Side-chain substitutions in an antibody against a Carnobacteriaceae FeS cluster biogenesis protein

The antibody Fv described here covers a patch on the FeS cluster biogenesis domain-containing protein from Carnobacteriaceae. The patch comprises the end of a helix, the loop and strand that follow it, and nearby loops from later in the sequence.

The target sequence: MYLTITESAQKKIETTCSRHPGQLVFYYESRIGCTCGNNGIFLLKIIQQNDPELDATISSSLGDLPVQGWSLPFLDDEMKLDYNETKSTLVLRSNSGLINDNLLILNDANQAVF

The starting antibody: VH: QVQLVQSGAEVKKPGASVKVSCKASGYTFTDYYINWMRQAPGQGLEWMGWIDPEDGSTTYADKFQGRVTFTLDTSISTAYMELSRLRSDDTAVYYCARQDGPSFSFDYWGQGTLVTVSS VL: DVVMTQSPLSLPVTLGQPASISCRSSQSLWEQFNKYYVHWYLQKPGQSPQLLIYLGSKRFSGVPDRFSGSGSGTDFTLKISRVEAEDVGVYYCMQSLLLPFTFGQGTKLEIK

In silico complex, binder last:
């Protein structure tokens, strides 16, 4: 399972992380969607405290990203995180289609920092 | 030439408050977080938290949450740390330091401010 | 909290000889953006700390090349190839990956 992060997306992520100390993680936020069948959304978080649910990793072009192991079945083997210059949004896709067309980066208080 | 200059030593009684200033020069003040550390006599360094001079947002180490307040006066490029309800074990040298955003290291430090808490 | 444990705590060294200081974290410090968020500071007698090494291995501006840093995971090392009199002081490692930021307890380097 691999996440390709494009150069434009990497630049946006690195700029955000330079202003917000903490560990960058790949995160499934279930509180956004229906809890029956895990209809939440994948996003990035900058965490400042340990989260024991982050017990797996996804390999990426930036190194391994911690993720909730139970969320991995919702992903494909190959994924791409890109930056849409026109909309100023991060876009997560897989070989099966669009996963998130406005991928946020949140802090520990669930506030958007990107 | 980056420089952080702190206010002078203070003597306080238990239960009082202290406010330490940290004046920055030689760089764009709003581009870098200001962190506060302390060092009790003969002891190691302890991180207290930070403030973002761009928007005034703060993070405090849990140990100091509720007793410490970081503030700014951006017009004079100055950060402040106020510690309330002082105890004798708050006797320490207090440091401000500039945080390098990409590395999260403390590249420049103030000279330190001795705060003595005694009855 | 991540505990940073330094070894040795006291380090007497003969002038011109090498010195090595170890710093071990209580949990793995993940490499992020191909960097380790571990830094080394020197506090000379009567002075505030000064940055020596950042991101595991990078020398800060003006730091002599006799200072080097290395390490990964939980184990980080500061080396001085030839100790000089001006190197006397207390050396601290620090991690800045997870809050709270934490320092090692310090290693006092002295000339014997």
């Amino acid at each position: 399972m691999y996440l390709t992060i494009t150069e434009s997306a990497q630049k946006k992520i690195e700029t955000t992380c330079s202003r917000h100390p903490g560990q960058l993680v790949f995160y499934y936020e279930s509180r956004i969607g229906c809890t029956c069948g895990n209809n939440g959304i994948f996003l990035l978080k900058i965490i400042q405290q340990n989260d024991p649910e982050l017990d797996a990793t996804i390999s990426s072009s930036l190194g391994d990203l911690p993720v909730q192991g139970w969320s991995l079945p919702f992903l494909d083997d190959e994924m791409k995180l890109d930056y849409n210059e026109t909309k100023s949004t991060l876009v997560l896709r897989s070989n099966s289609g669009l996963i998130n067309d406005n991928l946020l980066i949140l802090n520990d208080a669930n506030q958007a920092v990107f | 030439q980056v420089q952080l200059v702190q206010s002078g030593a203070e003597v306080k009684k238990p239960g009082a408050s202290v406010k330490v200033s940290c004046k920055a020069s030689g760089y764009t003040f709003t581009d870098y977080y200001i962190n506060w550390m302390r060092q009790a006599p003969g002891q190691g360094l302890e991180w207290m938290g930070w403030i973002d001079p761009e928007d005034g947002s703060t993070t405090y180490a849990d140990k100091f949450q509720g007793r410490v307040t970081f503030t700014l006066d951006t017009s004079i490029s100055t950060a402040y740390m106020e510690l309330s309800r002082l105890r004798s074990d708050d006797t320490a040298v207090y440091y401000c330091a500039r945080q390098d955003g990409p590395s999260f290291s403390f590249d420049y430090w103030g000279q330190g401010t001795l705060v003595t808490v005694s009855s | 909290d991540v505990v940073m444990t330094q070894s040795p705590l006291s380090l007497p060294v003969t002038l011109g000889q090498p010195a090595s200081i170890s710093c071990r974290s209580s949990q793995s410090l993940w490499e992020q953006f191909n960097k380790y968020y571990v830094h080394w500071y020197l506090q000379k007698p009567g002075q505030s700390p000064q940055l020596l090494i950042y991101l595991g291995s990078k020398r800060f501006s003006g730091v002599p090349d006799r200072f080097s840093g290395s390490g990964s995971g939980t184990d980080f090392t500061l080396k001085i190839s030839r100790v000089e009199a001006e190197d006397v002081g207390v050396y601290y490692c620090m991690q800045s990956l997870l809050l709270p930021f934490t320092f090692g307890q310090g290693t006092k380097l002295e000339i014997k």

Residues are numbered sequentially along each chain, with no antibody numbering scheme. All structures and binding effects come from computation rather than measurement. Each variant is made from, and compared with, the best design so far, called the baseline.

At the start, the heavy chain gathers around target Arg19 and Pro21, where the helix runs into the loop. The light chain lies over target Gln23 and Gln48 and sets a phenylalanine between the helix and target Leu62.

Valine in place of heavy-chain Trp50 is predicted to be very harmful. The tryptophan, in CDR-H2, rests against target Pro21, and aromatic faces generally pair well with proline rings. Valine is probably too short to do the same, although the model cannot place this variant reliably enough to show its contacts. Trp50 stays.

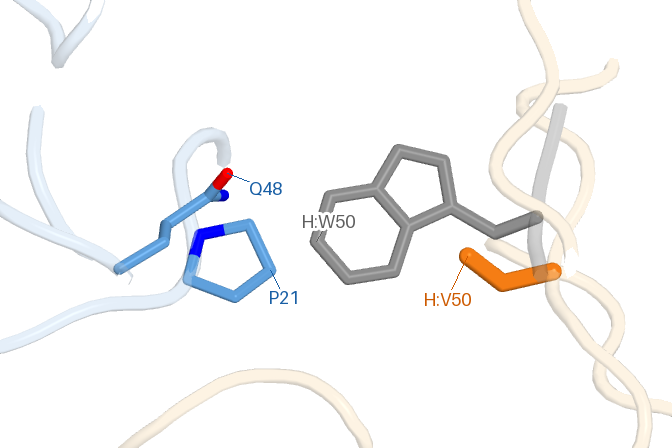
Valine (orange) in place of heavy-chain Trp50 (gray), with target Pro21 and Gln48 in blue. Here and below, any dashes link polar atoms that lie close in one sampled model; the text follows the consensus of the predictions, so the two can differ.

Asparagine in place of heavy-chain Phe104 is predicted to be harmless, with no real gain. In CDR-H3, the phenylalanine lies against target Ser18 and Pro21, whereas asparagine only grazes Pro21 and Gly22. Light-chain Gln27 also loses a hydrogen bond to target Asn50. The phenyl ring apparently contributes little here, and the baseline is unchanged.

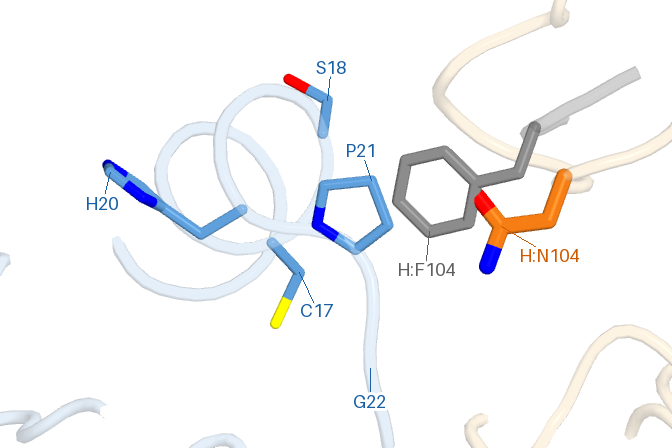
Asparagine in place of heavy-chain Phe104, near target Ser18, Pro21 and Gly22.

With proline in place of light-chain Trp30, the antibody is more likely to bind, by the model. The tryptophan in CDR-L1 covers target Gln23 and Pro66, while proline scarcely reaches Gln23, so the contacts do not explain the gain. Proline restricts the backbone and may steady the loop in a useful shape. This variant becomes the baseline.

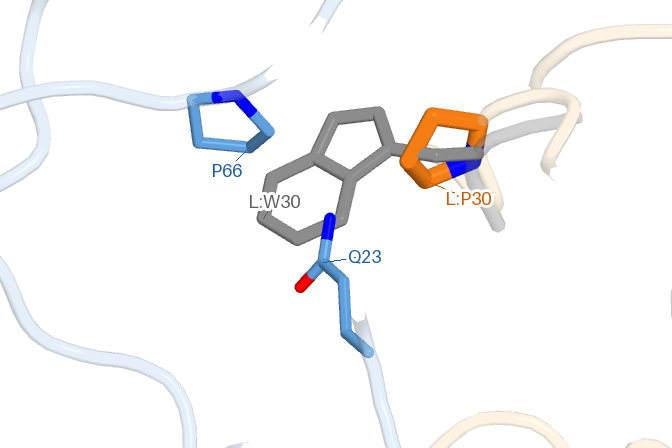
Proline in place of light-chain Trp30, with target Gln23 and Pro66.

Leucine in place of light-chain Phe33 is computed to be unfavorable. This CDR-L1 ring nestles among target Ile13, Glu14, Cys17, Leu24 and Leu62. Leucine keeps the backbone hydrogen bond with Leu62, but its side chain reaches only Cys17 and Leu62. It seems too small to fill this largely hydrophobic site, and Phe33 is retained.

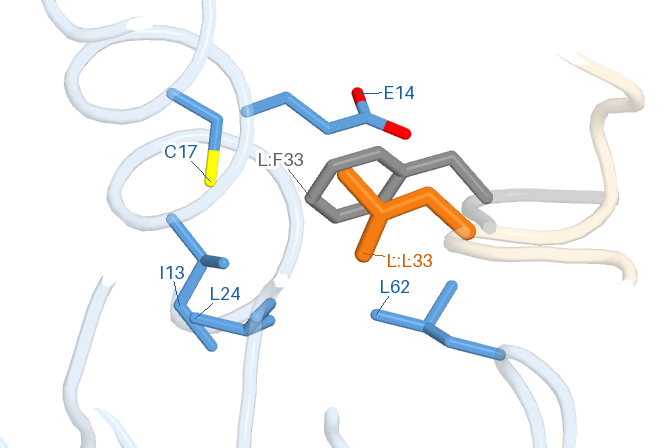
Leucine in place of light-chain Phe33, among target Ile13, Glu14, Cys17, Leu24 and Leu62.

A variant combining light-chain substitutions, proline in place of Asn34, isoleucine in place of Leu98 and tryptophan in place of Phe101, is much less likely to bind, by the model. In the baseline, Asn34 skims target Ser61 through Gly63, Leu98 leans on target Gln48 and Gln49, and Phe101 just reaches target Pro21. No dependable complex emerges for the variant. Backbone strain from proline or crowding by tryptophan is plausible, but the effects cannot be separated, and none of the three is kept.

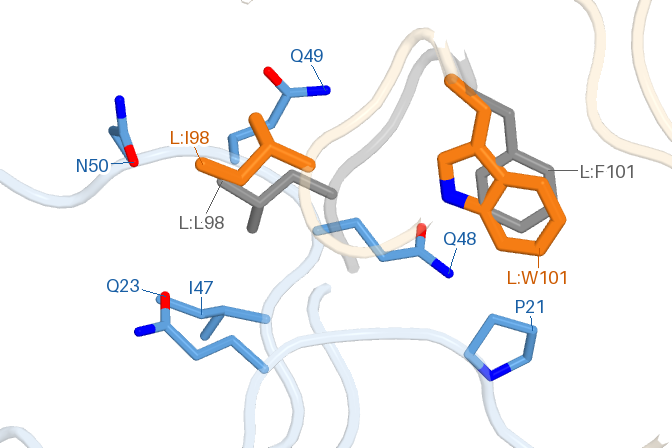
Isoleucine and tryptophan in place of light-chain Leu98 and Phe101, near target Pro21, Gln48 and Gln49.

Isoleucine in place of heavy-chain Asp52, tyrosine in place of heavy-chain Glu54 and asparagine in place of light-chain Pro30 are together predicted to be very harmful. Both acidic CDR-H2 residues form salt bridges with target Arg19, which their uncharged replacements cannot do. The proline near target Gln23 goes too, so charge may be only part of the story. The variant's position on the target is uncertain, and the baseline stands.

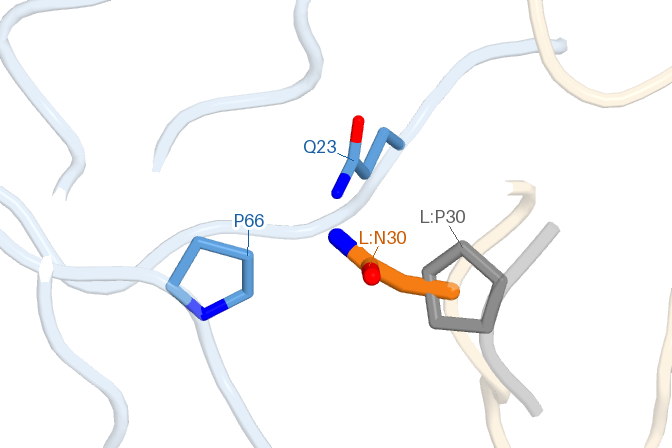
Asparagine in place of light-chain Pro30, with target Gln23 and Pro66.

Glutamine in place of heavy-chain Phe104, with valine in place of light-chain Pro30 and isoleucine in place of light-chain Val38, is computed to be strongly unfavorable. Glutamine gives up contact with target Ser18 but still meets Pro21 and hydrogen-bonds to the Cys17 backbone. The new valine rests on target Gln23, and light-chain position 38 has no lasting target contact either way. These contacts do not account for so large a loss, which may reflect altered loop shape or internal packing. The set is dropped.

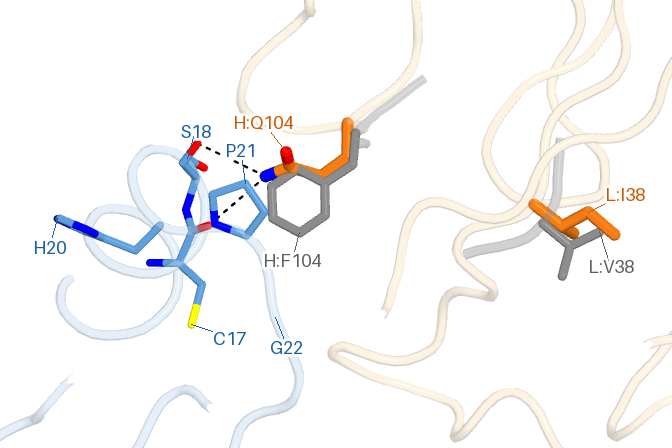
Glutamine in place of heavy-chain Phe104 and isoleucine in place of light-chain Val38, with target Cys17, Ser18 and Pro21.

Arginine in place of heavy-chain Glu54 is computed to be about neutral. A salt bridge with target Arg19 gives way to two positive side chains lying together, and heavy-chain Asp31 loses its backbone hydrogen bond to that same residue. Contact between the arginines may offset their repulsion, or this salt bridge may be worth little. The baseline keeps Glu54.

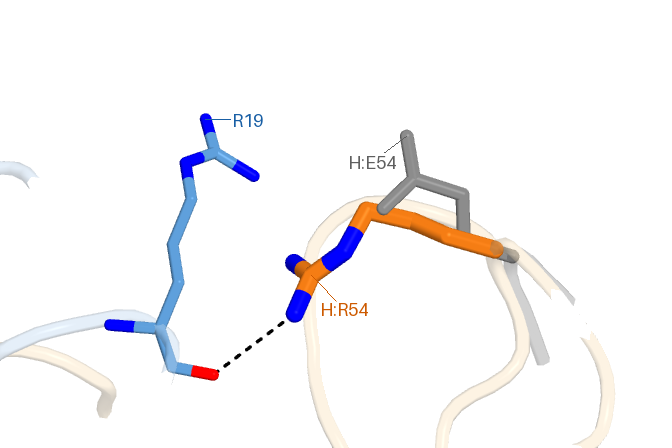
Arginine in place of heavy-chain Glu54, beside target Arg19.

Glutamate in place of light-chain Asn34 is predicted to be harmful. The asparagine lightly brushes target Ser61, Leu62 and Gly63, while glutamate finds no stable partner, and nearby light-chain Gln32 stops resting against target Leu24. A longer, charged side chain may unsettle the seating of CDR-L1. Asn34 remains.

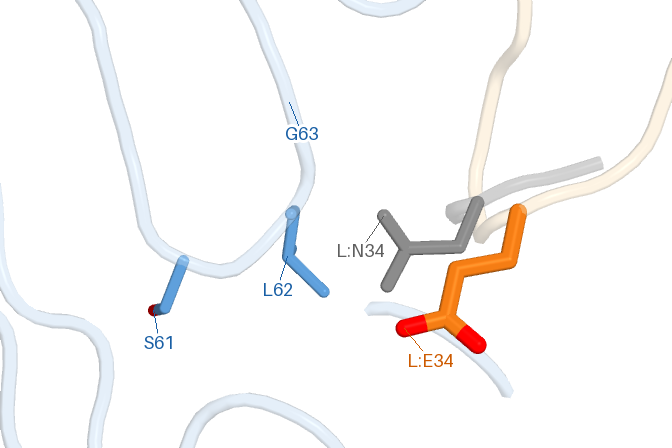
Glutamate in place of light-chain Asn34, near target Ser61, Leu62 and Gly63.

Aspartate in place of light-chain Leu97 leaves the antibody less likely to bind, by the model. Either residue lies against target Gln23 from CDR-L3, and aspartate adds a hydrogen bond to it. CDR-L1 also gains backbone-directed bonds to target Asp64. However, light-chain Gln32 loses its hydrogen bond to target Gly22 and its contact with Gln23, and light-chain Leu99 loses a bond to target Gln49. The new polar contacts seem not to repay those they displace, so Leu97 stays.

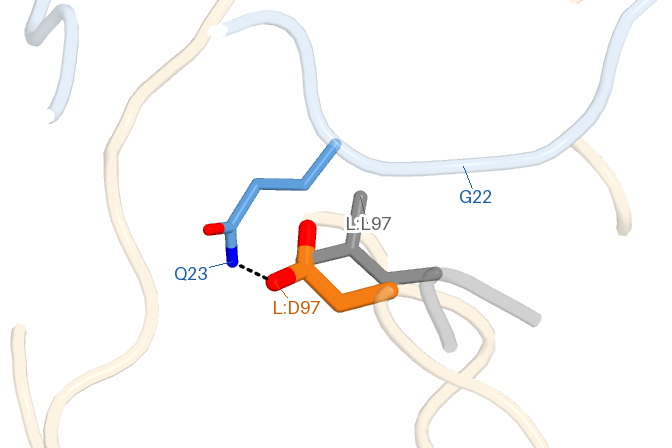
Aspartate in place of light-chain Leu97, with target Gly22 and Gln23.

Tryptophan in place of heavy-chain Tyr33, tyrosine in place of heavy-chain Phe104 and methionine in place of light-chain Phe101 are together predicted to be very helpful. In CDR-H1, tryptophan preserves the hydrogen bond to the target Arg19 backbone and the contact with Pro21, though it no longer lies along Arg19. The new tyrosine trades target Ser18 for Cys17 and Gly22, hydrogen-bonding to both backbones while still covering Pro21. Methionine loses the faint contact that light-chain Phe101 has with target Pro21.

Elsewhere, heavy-chain Trp50 and Thr59 engage target Gln48, and light-chain Asn34 bonds to the target Ser61 backbone, while heavy-chain Asp31 and light-chain Leu99 lose backbone hydrogen bonds. The added tyrosine hydroxyl is an attractive explanation, but the gain belongs to the combination. All three substitutions enter the baseline.

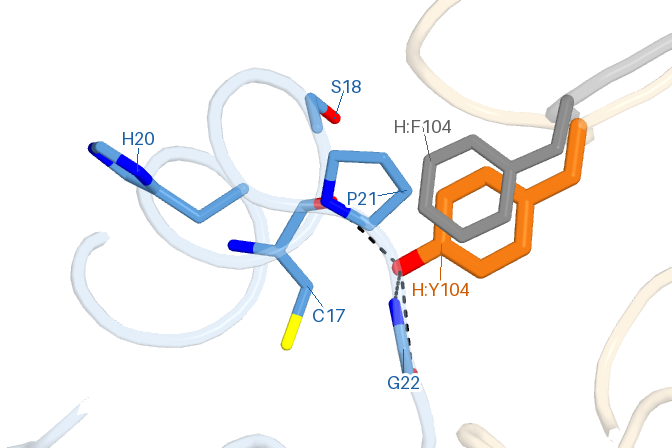
Tyrosine in place of heavy-chain Phe104, with target Cys17, Ser18, Pro21 and Gly22.

Serine in place of heavy-chain Trp33 is computed to be unfavorable. Serine holds neither the target Arg19 backbone nor Pro21, and heavy-chain Thr59 loses its bond to target Gln48. New contacts from heavy-chain Asp31 and Glu54 to target Arg19 apparently fail to compensate. This suggests that a large ring matters here, without showing that tryptophan beats the original tyrosine. Trp33 is kept.

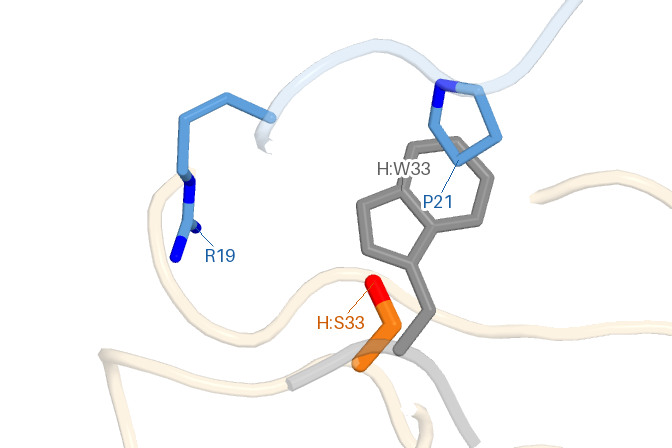
Serine in place of heavy-chain Trp33, near target Arg19 and Pro21.

With serine in place of heavy-chain Tyr104, the model finds binding much less likely. The hydrogen bonds to target Cys17 and Gly22 disappear, leaving only a glancing contact with Pro21. Serine also has a hydroxyl, so tyrosine's value probably lies in a ring that carries this group to the target backbone while covering the loop. The baseline retains Tyr104.

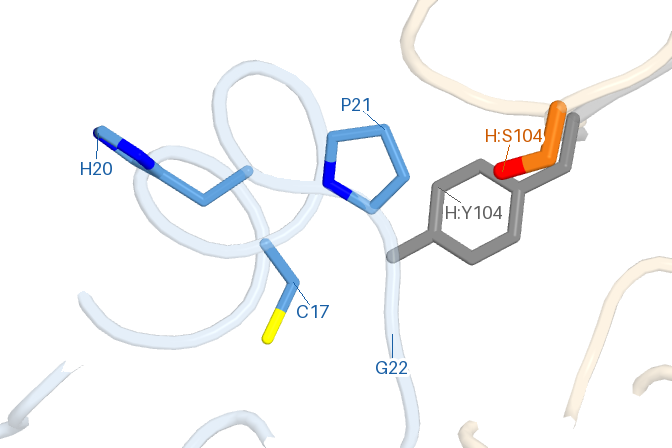
Serine in place of heavy-chain Tyr104, with target Cys17, Pro21 and Gly22.

Tyrosine in place of light-chain Phe33 is predicted to be very harmful. The residue still meets target Glu14 and Leu62 and keeps its backbone bond, but it loses Ile13 and Cys17. Hydrogen bonds from light-chain Asn34 to target Ser61 and from heavy-chain Thr59 to target Gln48 also vanish, despite a few gains elsewhere. This hydrophobic site probably lacks room or a partner for a hydroxyl, and Phe33 stays.

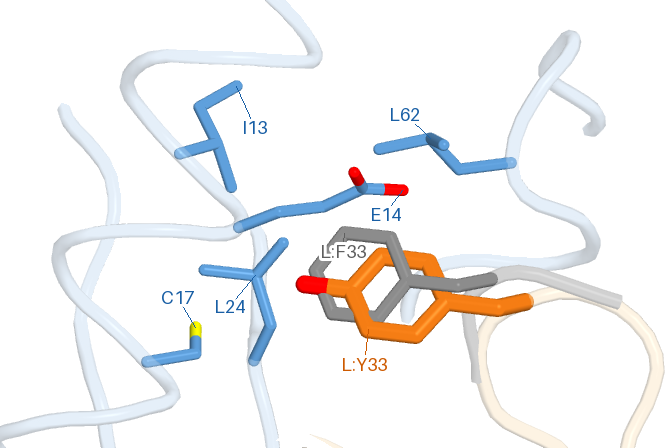
Tyrosine in place of light-chain Phe33, among target Ile13, Glu14, Cys17 and Leu62.

The best design overall carries heavy-chain Trp33 and Tyr104 with light-chain Pro30 and Met101. By the model, it is far more likely to bind than the starting antibody, and its interface is predicted with confidence.

Its sequence: VH: QVQLVQSGAEVKKPGASVKVSCKASGYTFTDYWINWMRQAPGQGLEWMGWIDPEDGSTTYADKFQGRVTFTLDTSISTAYMELSRLRSDDTAVYYCARQDGPSYSFDYWGQGTLVTVSS VL: DVVMTQSPLSLPVTLGQPASISCRSSQSLPEQFNKYYVHWYLQKPGQSPQLLIYLGSKRFSGVPDRFSGSGSGTDFTLKISRVEAEDVGVYYCMQSLLLPMTFGQGTKLEIK

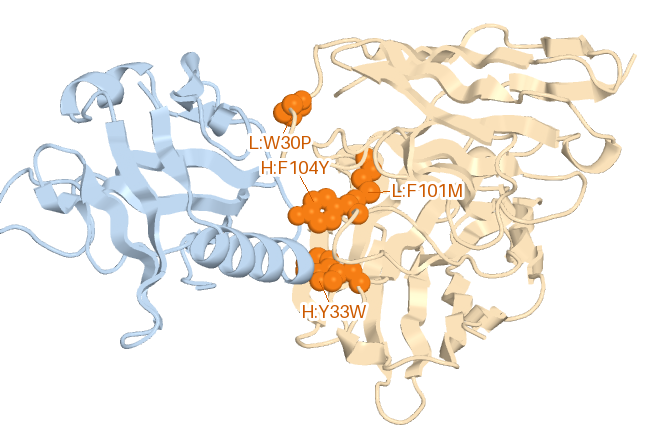
The final complex, with the target pale blue, the antibody pale orange and side chains that differ from the start as orange spheres.

Against this target, the predictions favor large aromatic residues at heavy-chain positions 33, 50 and 104, surrounding target Pro21, with tyrosine at 104 to reach the backbone of target Cys17 and Gly22. They favor phenylalanine at light-chain 33 for the hydrophobic site beside the helix, supported by light-chain Pro30, Gln32 and Asn34, and leucine at light-chain 97 against target Gln23. Near target Arg19, heavy-chain 54 tolerates a charge reversal, though removing both acidic residues remains suspect. The predictions argue against small side chains in the final aromatic cluster, leucine or tyrosine at light-chain 33, and acidic residues at light-chain 34 or 97.